A protein surface rich in nonpolar side chains offers few hydrogen bonds or charges to steer a partner into place, so a binder has to recognize it largely by shape. The site here, a helical stretch and a neighbouring loop on a polyketide cyclase from Comamonadaceae, poses that problem to a nanobody.

Target sequence: MHTFSTSIDIAQPVERAWSVMIDVDHWHEWTPSITSVRRLGGQPLAVGSRVLIRQPMFPPALWAVSALVPGERFSWVSVAPGLRVTGHHDVVPISGGSRATLGIEIDGLCGGLWARLTRAISERYLGYEAQGLKARAGDGAYRHGGLPRSPHR

Starting nanobody: QVQLQESGGGLVQAGGSLRLSCAASGQTLSRYLVGWFRQAPGKEREFVALILWDGDSTYYADSVQGRFTISRDNAETTVYLQMNSLKPEDTAVYYCAANRLIVLPFPGAFTYWGQGTQVTVSS

All structures and outcomes here are computed predictions, not laboratory measurements. Each mutant is made from, and compared with, the best design so far, called the template. Numbering runs sequentially along each chain. Mutated residues always belong to the nanobody, and the residues they touch belong to the target.

## Mutant 1: D56G, F106G

Asp56 in CDR2 has no steady contact, while Phe106 in CDR3 rests against target Cys110. With both reduced to glycine, the modelled interaction gets much weaker, and no reliable pose emerges. Lost packing or looser loops could be responsible.

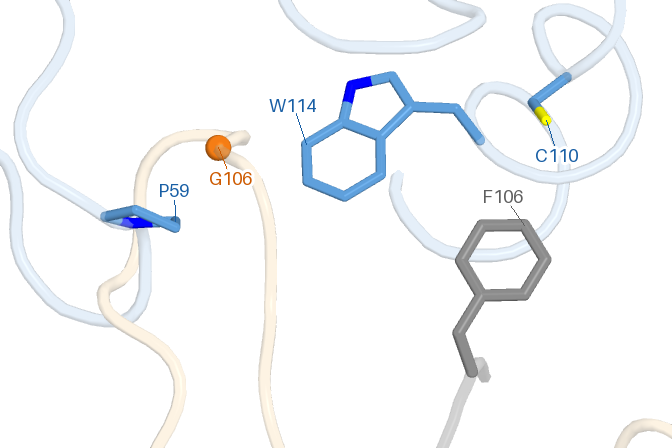
F106G near target Pro59, Cys110 and Trp114, with the old side chain gray, the new residue orange and the target blue. Dashes in these pictures mark polar contacts in a single prediction; a bond that most other predictions lack is treated as absent in the text.

## Mutant 2: I102R, V103F, L104F

In CDR3, Ile102 shares a backbone hydrogen bond with target Met57 and touches Trp114 and Ile121. Val103 only grazes the target, while Leu104 sits against Cys110, Leu113 and Trp114. The three mutations greatly weaken the modelled interaction, leaving the pose uncertain. Arginine's charge in nonpolar surroundings is one plausible cause.

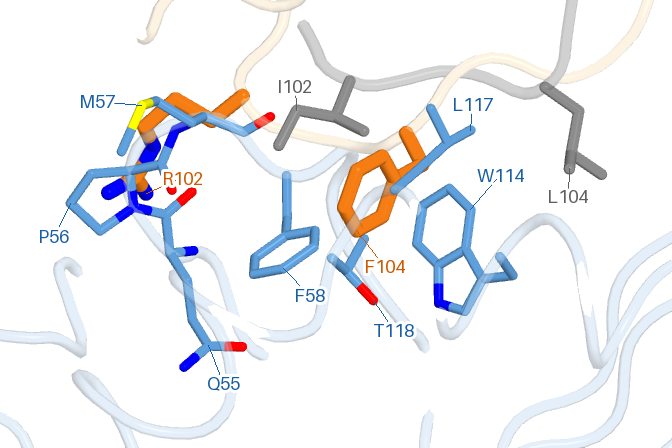
L104F and I102R with target Met57, Phe58, Trp114 and Leu117.

## Mutant 3: L29F, L101Y, L104N

Leu29 in CDR1 makes no lasting contact, Leu101 meets target Met57 and Pro59, and Leu104 lies on the helix. The modelled interaction is far weaker, with no dependable pose. Polar asparagine may suit the helix poorly, though any of the three mutations could contribute.

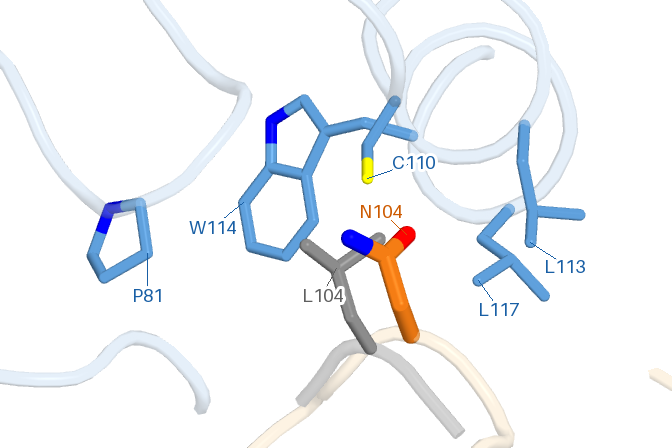
L104N beside target Cys110, Leu113 and Trp114.

## Mutant 4: S57T

Ser57 in CDR2 has no consistent partner. Threonine makes the modelled interaction stronger, and this mutant becomes the template. Thr57 reaches target Leu117, probably because its extra methyl group supplies nonpolar surface that serine lacks.

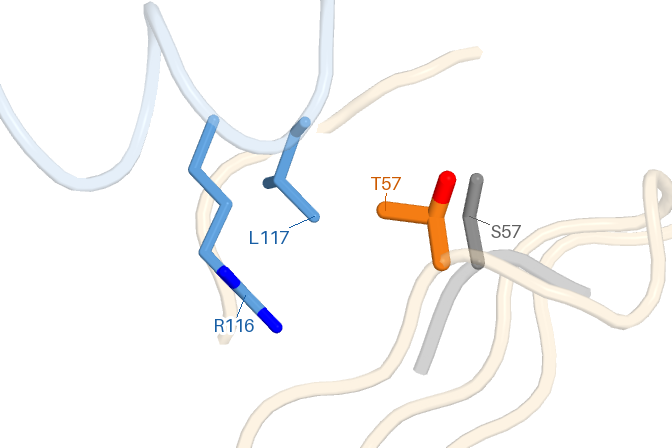
S57T near target Arg116 and Leu117.

## Mutant 5: L50F

Leu50 in CDR2 also touches target Leu117. Phenylalanine weakens the modelled interaction, so leucine stays. The ring meets the same partner, and contacts alone do not explain the loss.

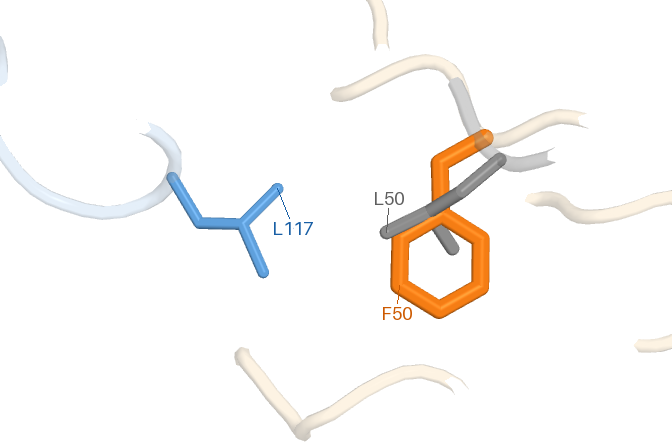
L50F beside target Leu117.

## Mutant 6: L101P, I102F, L104I

In this template, Leu101 spans target Met57, Phe58 and Pro59, Ile102 additionally reaches Thr118, and Leu104 keeps its helix contacts. Replacing all three gives a much weaker modelled interaction and no trustworthy pose. Proline might distort the backbone beside the hydrogen bond to Met57, or the other side chains might fit badly.

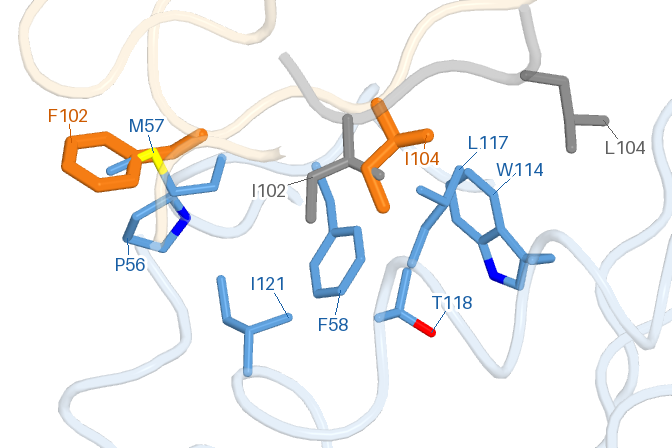
L104I and I102F with target Met57, Trp114 and Ile121.

## Mutant 7: T57S, I102F, L104F

Thr57 touches target Leu117, Ile102 bridges the target's loop and helix, and Leu104 lies by Trp114. The modelled interaction weakens sharply, and the nanobody cannot be placed with confidence. Besides undoing an earlier gain, the mutant introduces two rings that may crowd each other.

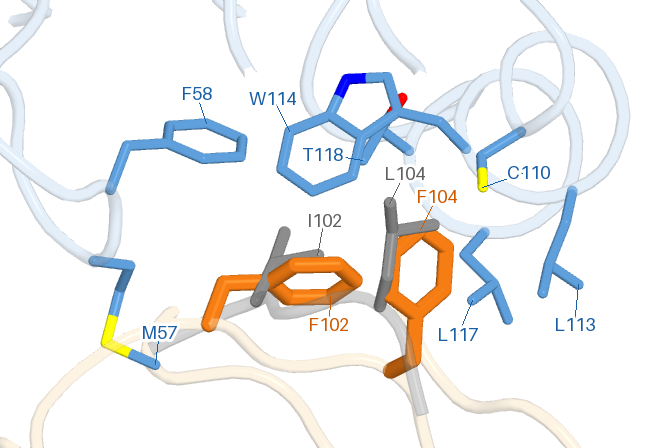
I102F and L104F near target Met57, Leu113 and Trp114.

## Mutant 8: T58E, L104G

Thr58 in CDR2 hydrogen-bonds through its backbone to target Arg116, and Leu104 covers Cys110, Leu113 and Trp114. A far weaker modelled interaction results, without a settled pose. Glutamate could in principle pair with arginine, but removing leucine's side chain probably costs more.

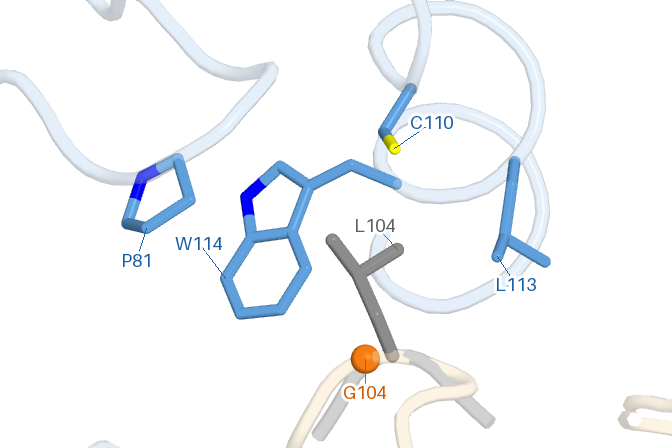
L104G beside target Cys110, Leu113 and Trp114.

## Mutant 9: L104N

Here only Leu104 changes, at its seat on the target helix. The modelled interaction becomes much weaker, again with no reliable pose. Asparagine resembles leucine in size, so polarity is the likely problem: burying an amide sacrifices its hydrogen bonds to water. This mutation alone could account for mutant 3.

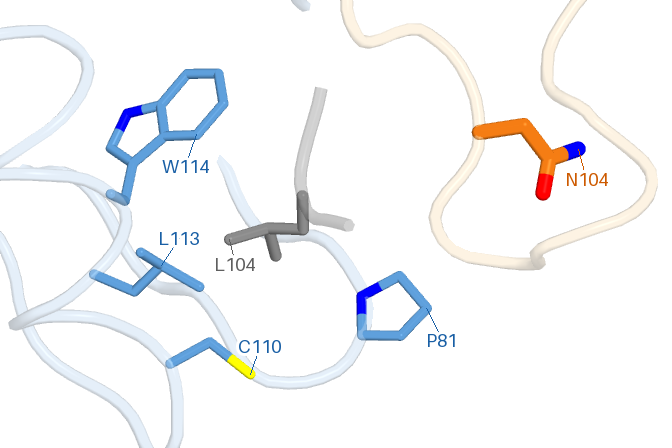
L104N with target Pro81, Cys110, Leu113 and Trp114.

## Mutant 10: T58N, R100Y, L104F

Thr58 bonds to target Arg116, Arg100 in CDR3 brushes Met57, and Leu104 rests on the helix. Together the mutations leave the modelled interaction far weaker and the pose unresolved. L104F recurs among poor mutants, but never alone, so its own effect is unknown.

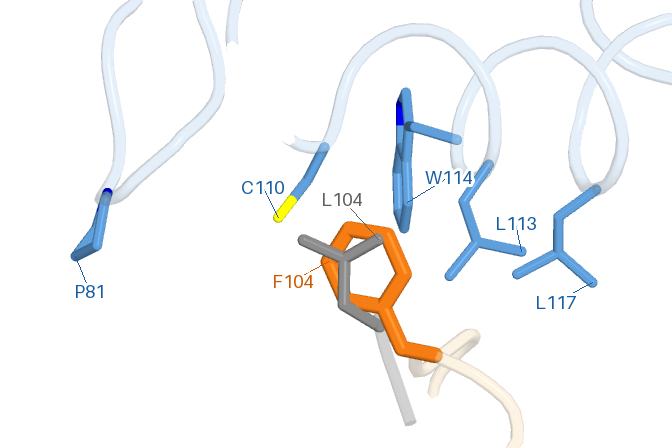
L104F near target Cys110, Leu113 and Trp114.

## Mutant 11: D54Q, G55Y

Neither Asp54 nor Gly55 in CDR2 steadily touches the target. The modelled interaction gets stronger, and both mutations enter the template. Tyr55 lies against target Ala120, Ile121 and Arg124, and Gln54 skims Arg124, while nanobody Trp53 loses contact with Met57. Wider coverage of the helix likely helps, although the two mutations are not separated.

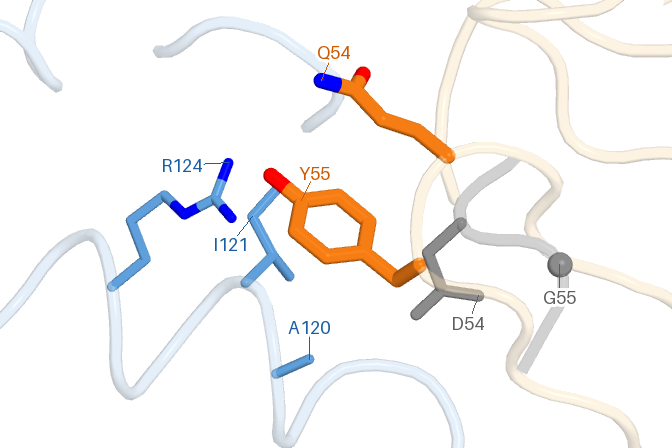
G55Y and D54Q with target Ala120, Ile121 and Arg124.

## Mutant 12: R100Y, L101S

Arg100 only grazes target Met57, whereas Leu101 covers Met57, Phe58 and Pro59. This pair weakens the modelled interaction and is dropped. Tyr100 remains marginal. Ser101 still touches Phe58 and Pro59 and hydrogen-bonds to the Phe58 backbone, but loses Met57. The new bond may not repay the lost nonpolar surface.

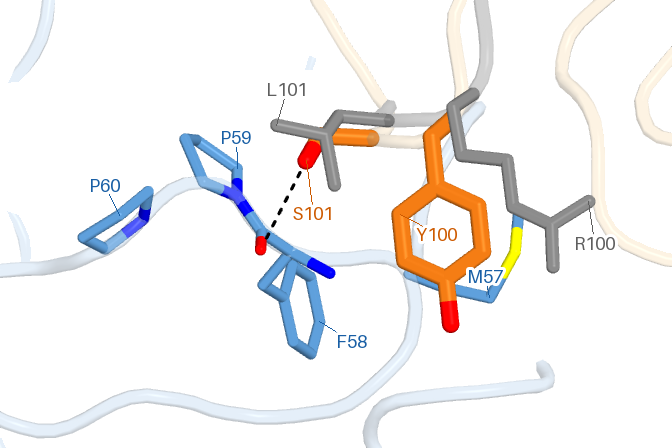
L101S and R100Y near target Met57, Phe58 and Pro59.

## Mutant 13: Y59I, L101Y

Tyr59 in CDR2 contacts target Leu113 and Arg116, and Leu101 sits on the target loop. The result is a stronger modelled interaction and a new template. Ile59 touches Arg116 and Leu117, while Tyr101 extends over Phe58, Pro59 and Pro60. Aromatic rings often stack well against proline, though either mutation could supply the gain.

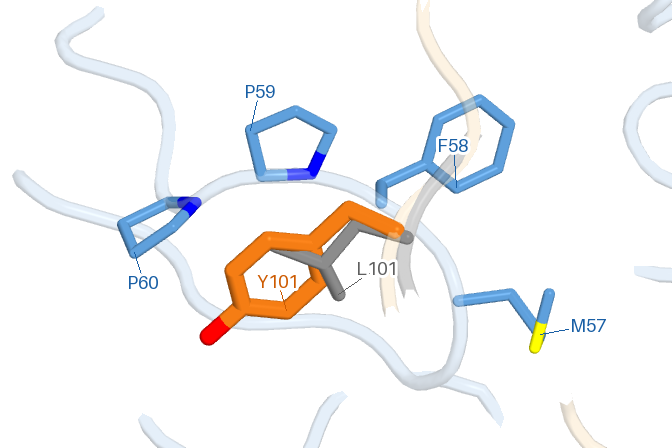
L101Y beside target Phe58, Pro59 and Pro60.

## Mutant 14: Y101N

Tyr101, which spans target Phe58, Pro59 and Pro60, is replaced on its own. The modelled interaction gets much weaker, so tyrosine remains. Asn101 keeps Phe58 and Pro59 but misses Pro60, suggesting that this loop favors a broad, largely nonpolar face over a short amide.

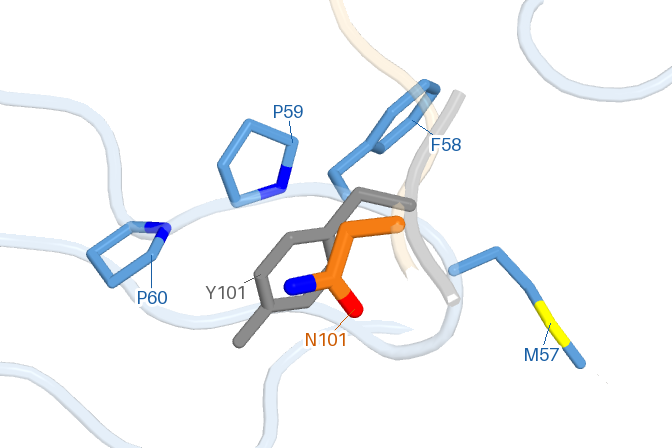
Y101N with target Phe58, Pro59 and Pro60.

## Mutant 15: R31P, Y55L, L104Y

Arg31 in CDR1 brushes target Met57, Tyr55 covers Ala120, Ile121 and Arg124, and Leu104 meets Cys110, Leu113 and Trp114. The modelled interaction strengthens, and the template takes all three mutations.

Pro31 has no steady contact, Leu55 keeps only Ile121, and Tyr104 retains leucine's partners. Nanobody Phe47 and Ile59 gain target Leu113, while nanobody Tyr101 and Ile102 lose Pro60 and Thr118, respectively. The interface may settle more snugly around Leu113, but no single mutation can be credited.

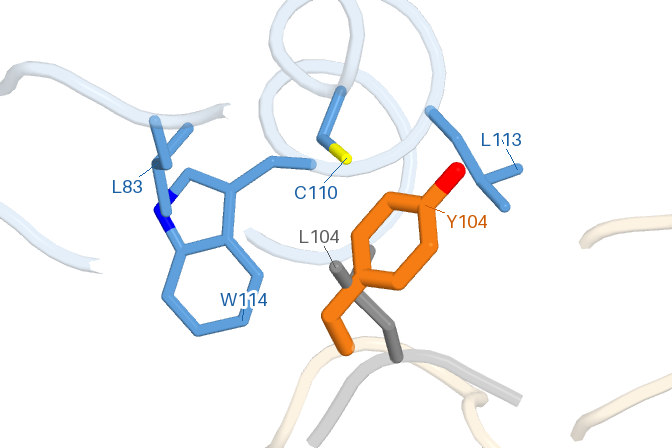
L104Y beside target Leu83, Cys110, Leu113 and Trp114.

## Mutant 16: L55Q, I59N, P105S

Leu55 touches target Ile121, Ile59 meets Leu113, Arg116 and Leu117, and Pro105 in CDR3 rests on Leu113. These polar replacements make the modelled interaction far weaker, with no convincing pose. They probably strip away too much nonpolar contact along the helix.

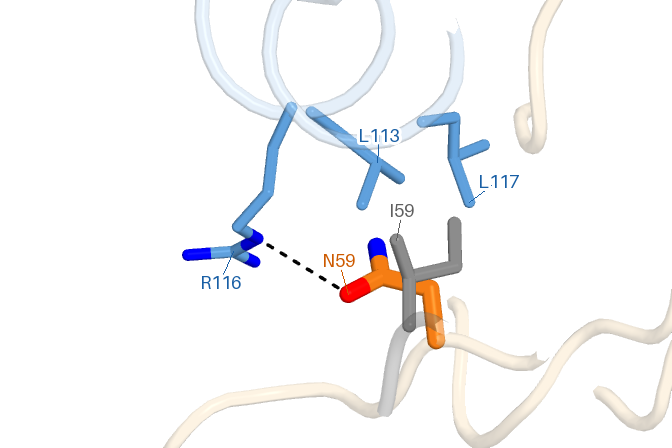
I59N near target Leu113, Arg116 and Leu117.

## What the predictions favor

The best design is mutant 15, whose modelled interaction is far stronger than the starting nanobody's and whose interface is confidently predicted. It carries R31P, D54Q, G55L, S57T, Y59I, L101Y and L104Y.

Final nanobody: QVQLQESGGGLVQAGGSLRLSCAASGQTLSPYLVGWFRQAPGKEREFVALILWQLDTTIYADSVQGRFTISRDNAETTVYLQMNSLKPEDTAVYYCAANRYIVYPFPGAFTYWGQGTQVTVSS

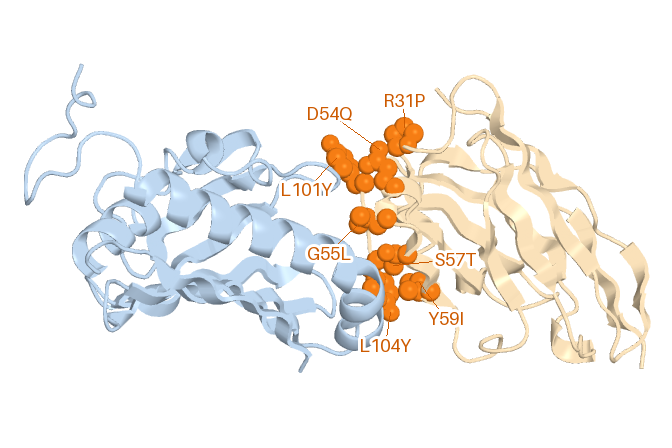
The final complex, with the target pale blue, the nanobody pale orange and side chains that differ from the start as orange spheres.

The predictions favor a CDR3 that spans both parts of the site. Position 101 prefers a broad side chain such as tyrosine over target Phe58 and Pro59. Position 104 accepts leucine or tyrosine against target Cys110, Leu113 and Trp114. Between them, nanobody Ile102 bonds to the backbone of target Met57 and reaches the helix. It is worth keeping, although its replacements appear only alongside other mutations.

Around this core, the predictions favor modest, mostly nonpolar side chains: nanobody Thr57 and Ile59 on target Leu117, Leu55 on Ile121, and Pro105 on Leu113. Unchanged nanobody residues Leu33, Phe47 and Leu52 complete the interface. The clearest things to avoid are asparagine at 101 or 104 and phenylalanine at 50. More tentatively, avoid swapping nonpolar contacts for glycine or small polar side chains, even when a hydrogen bond is gained.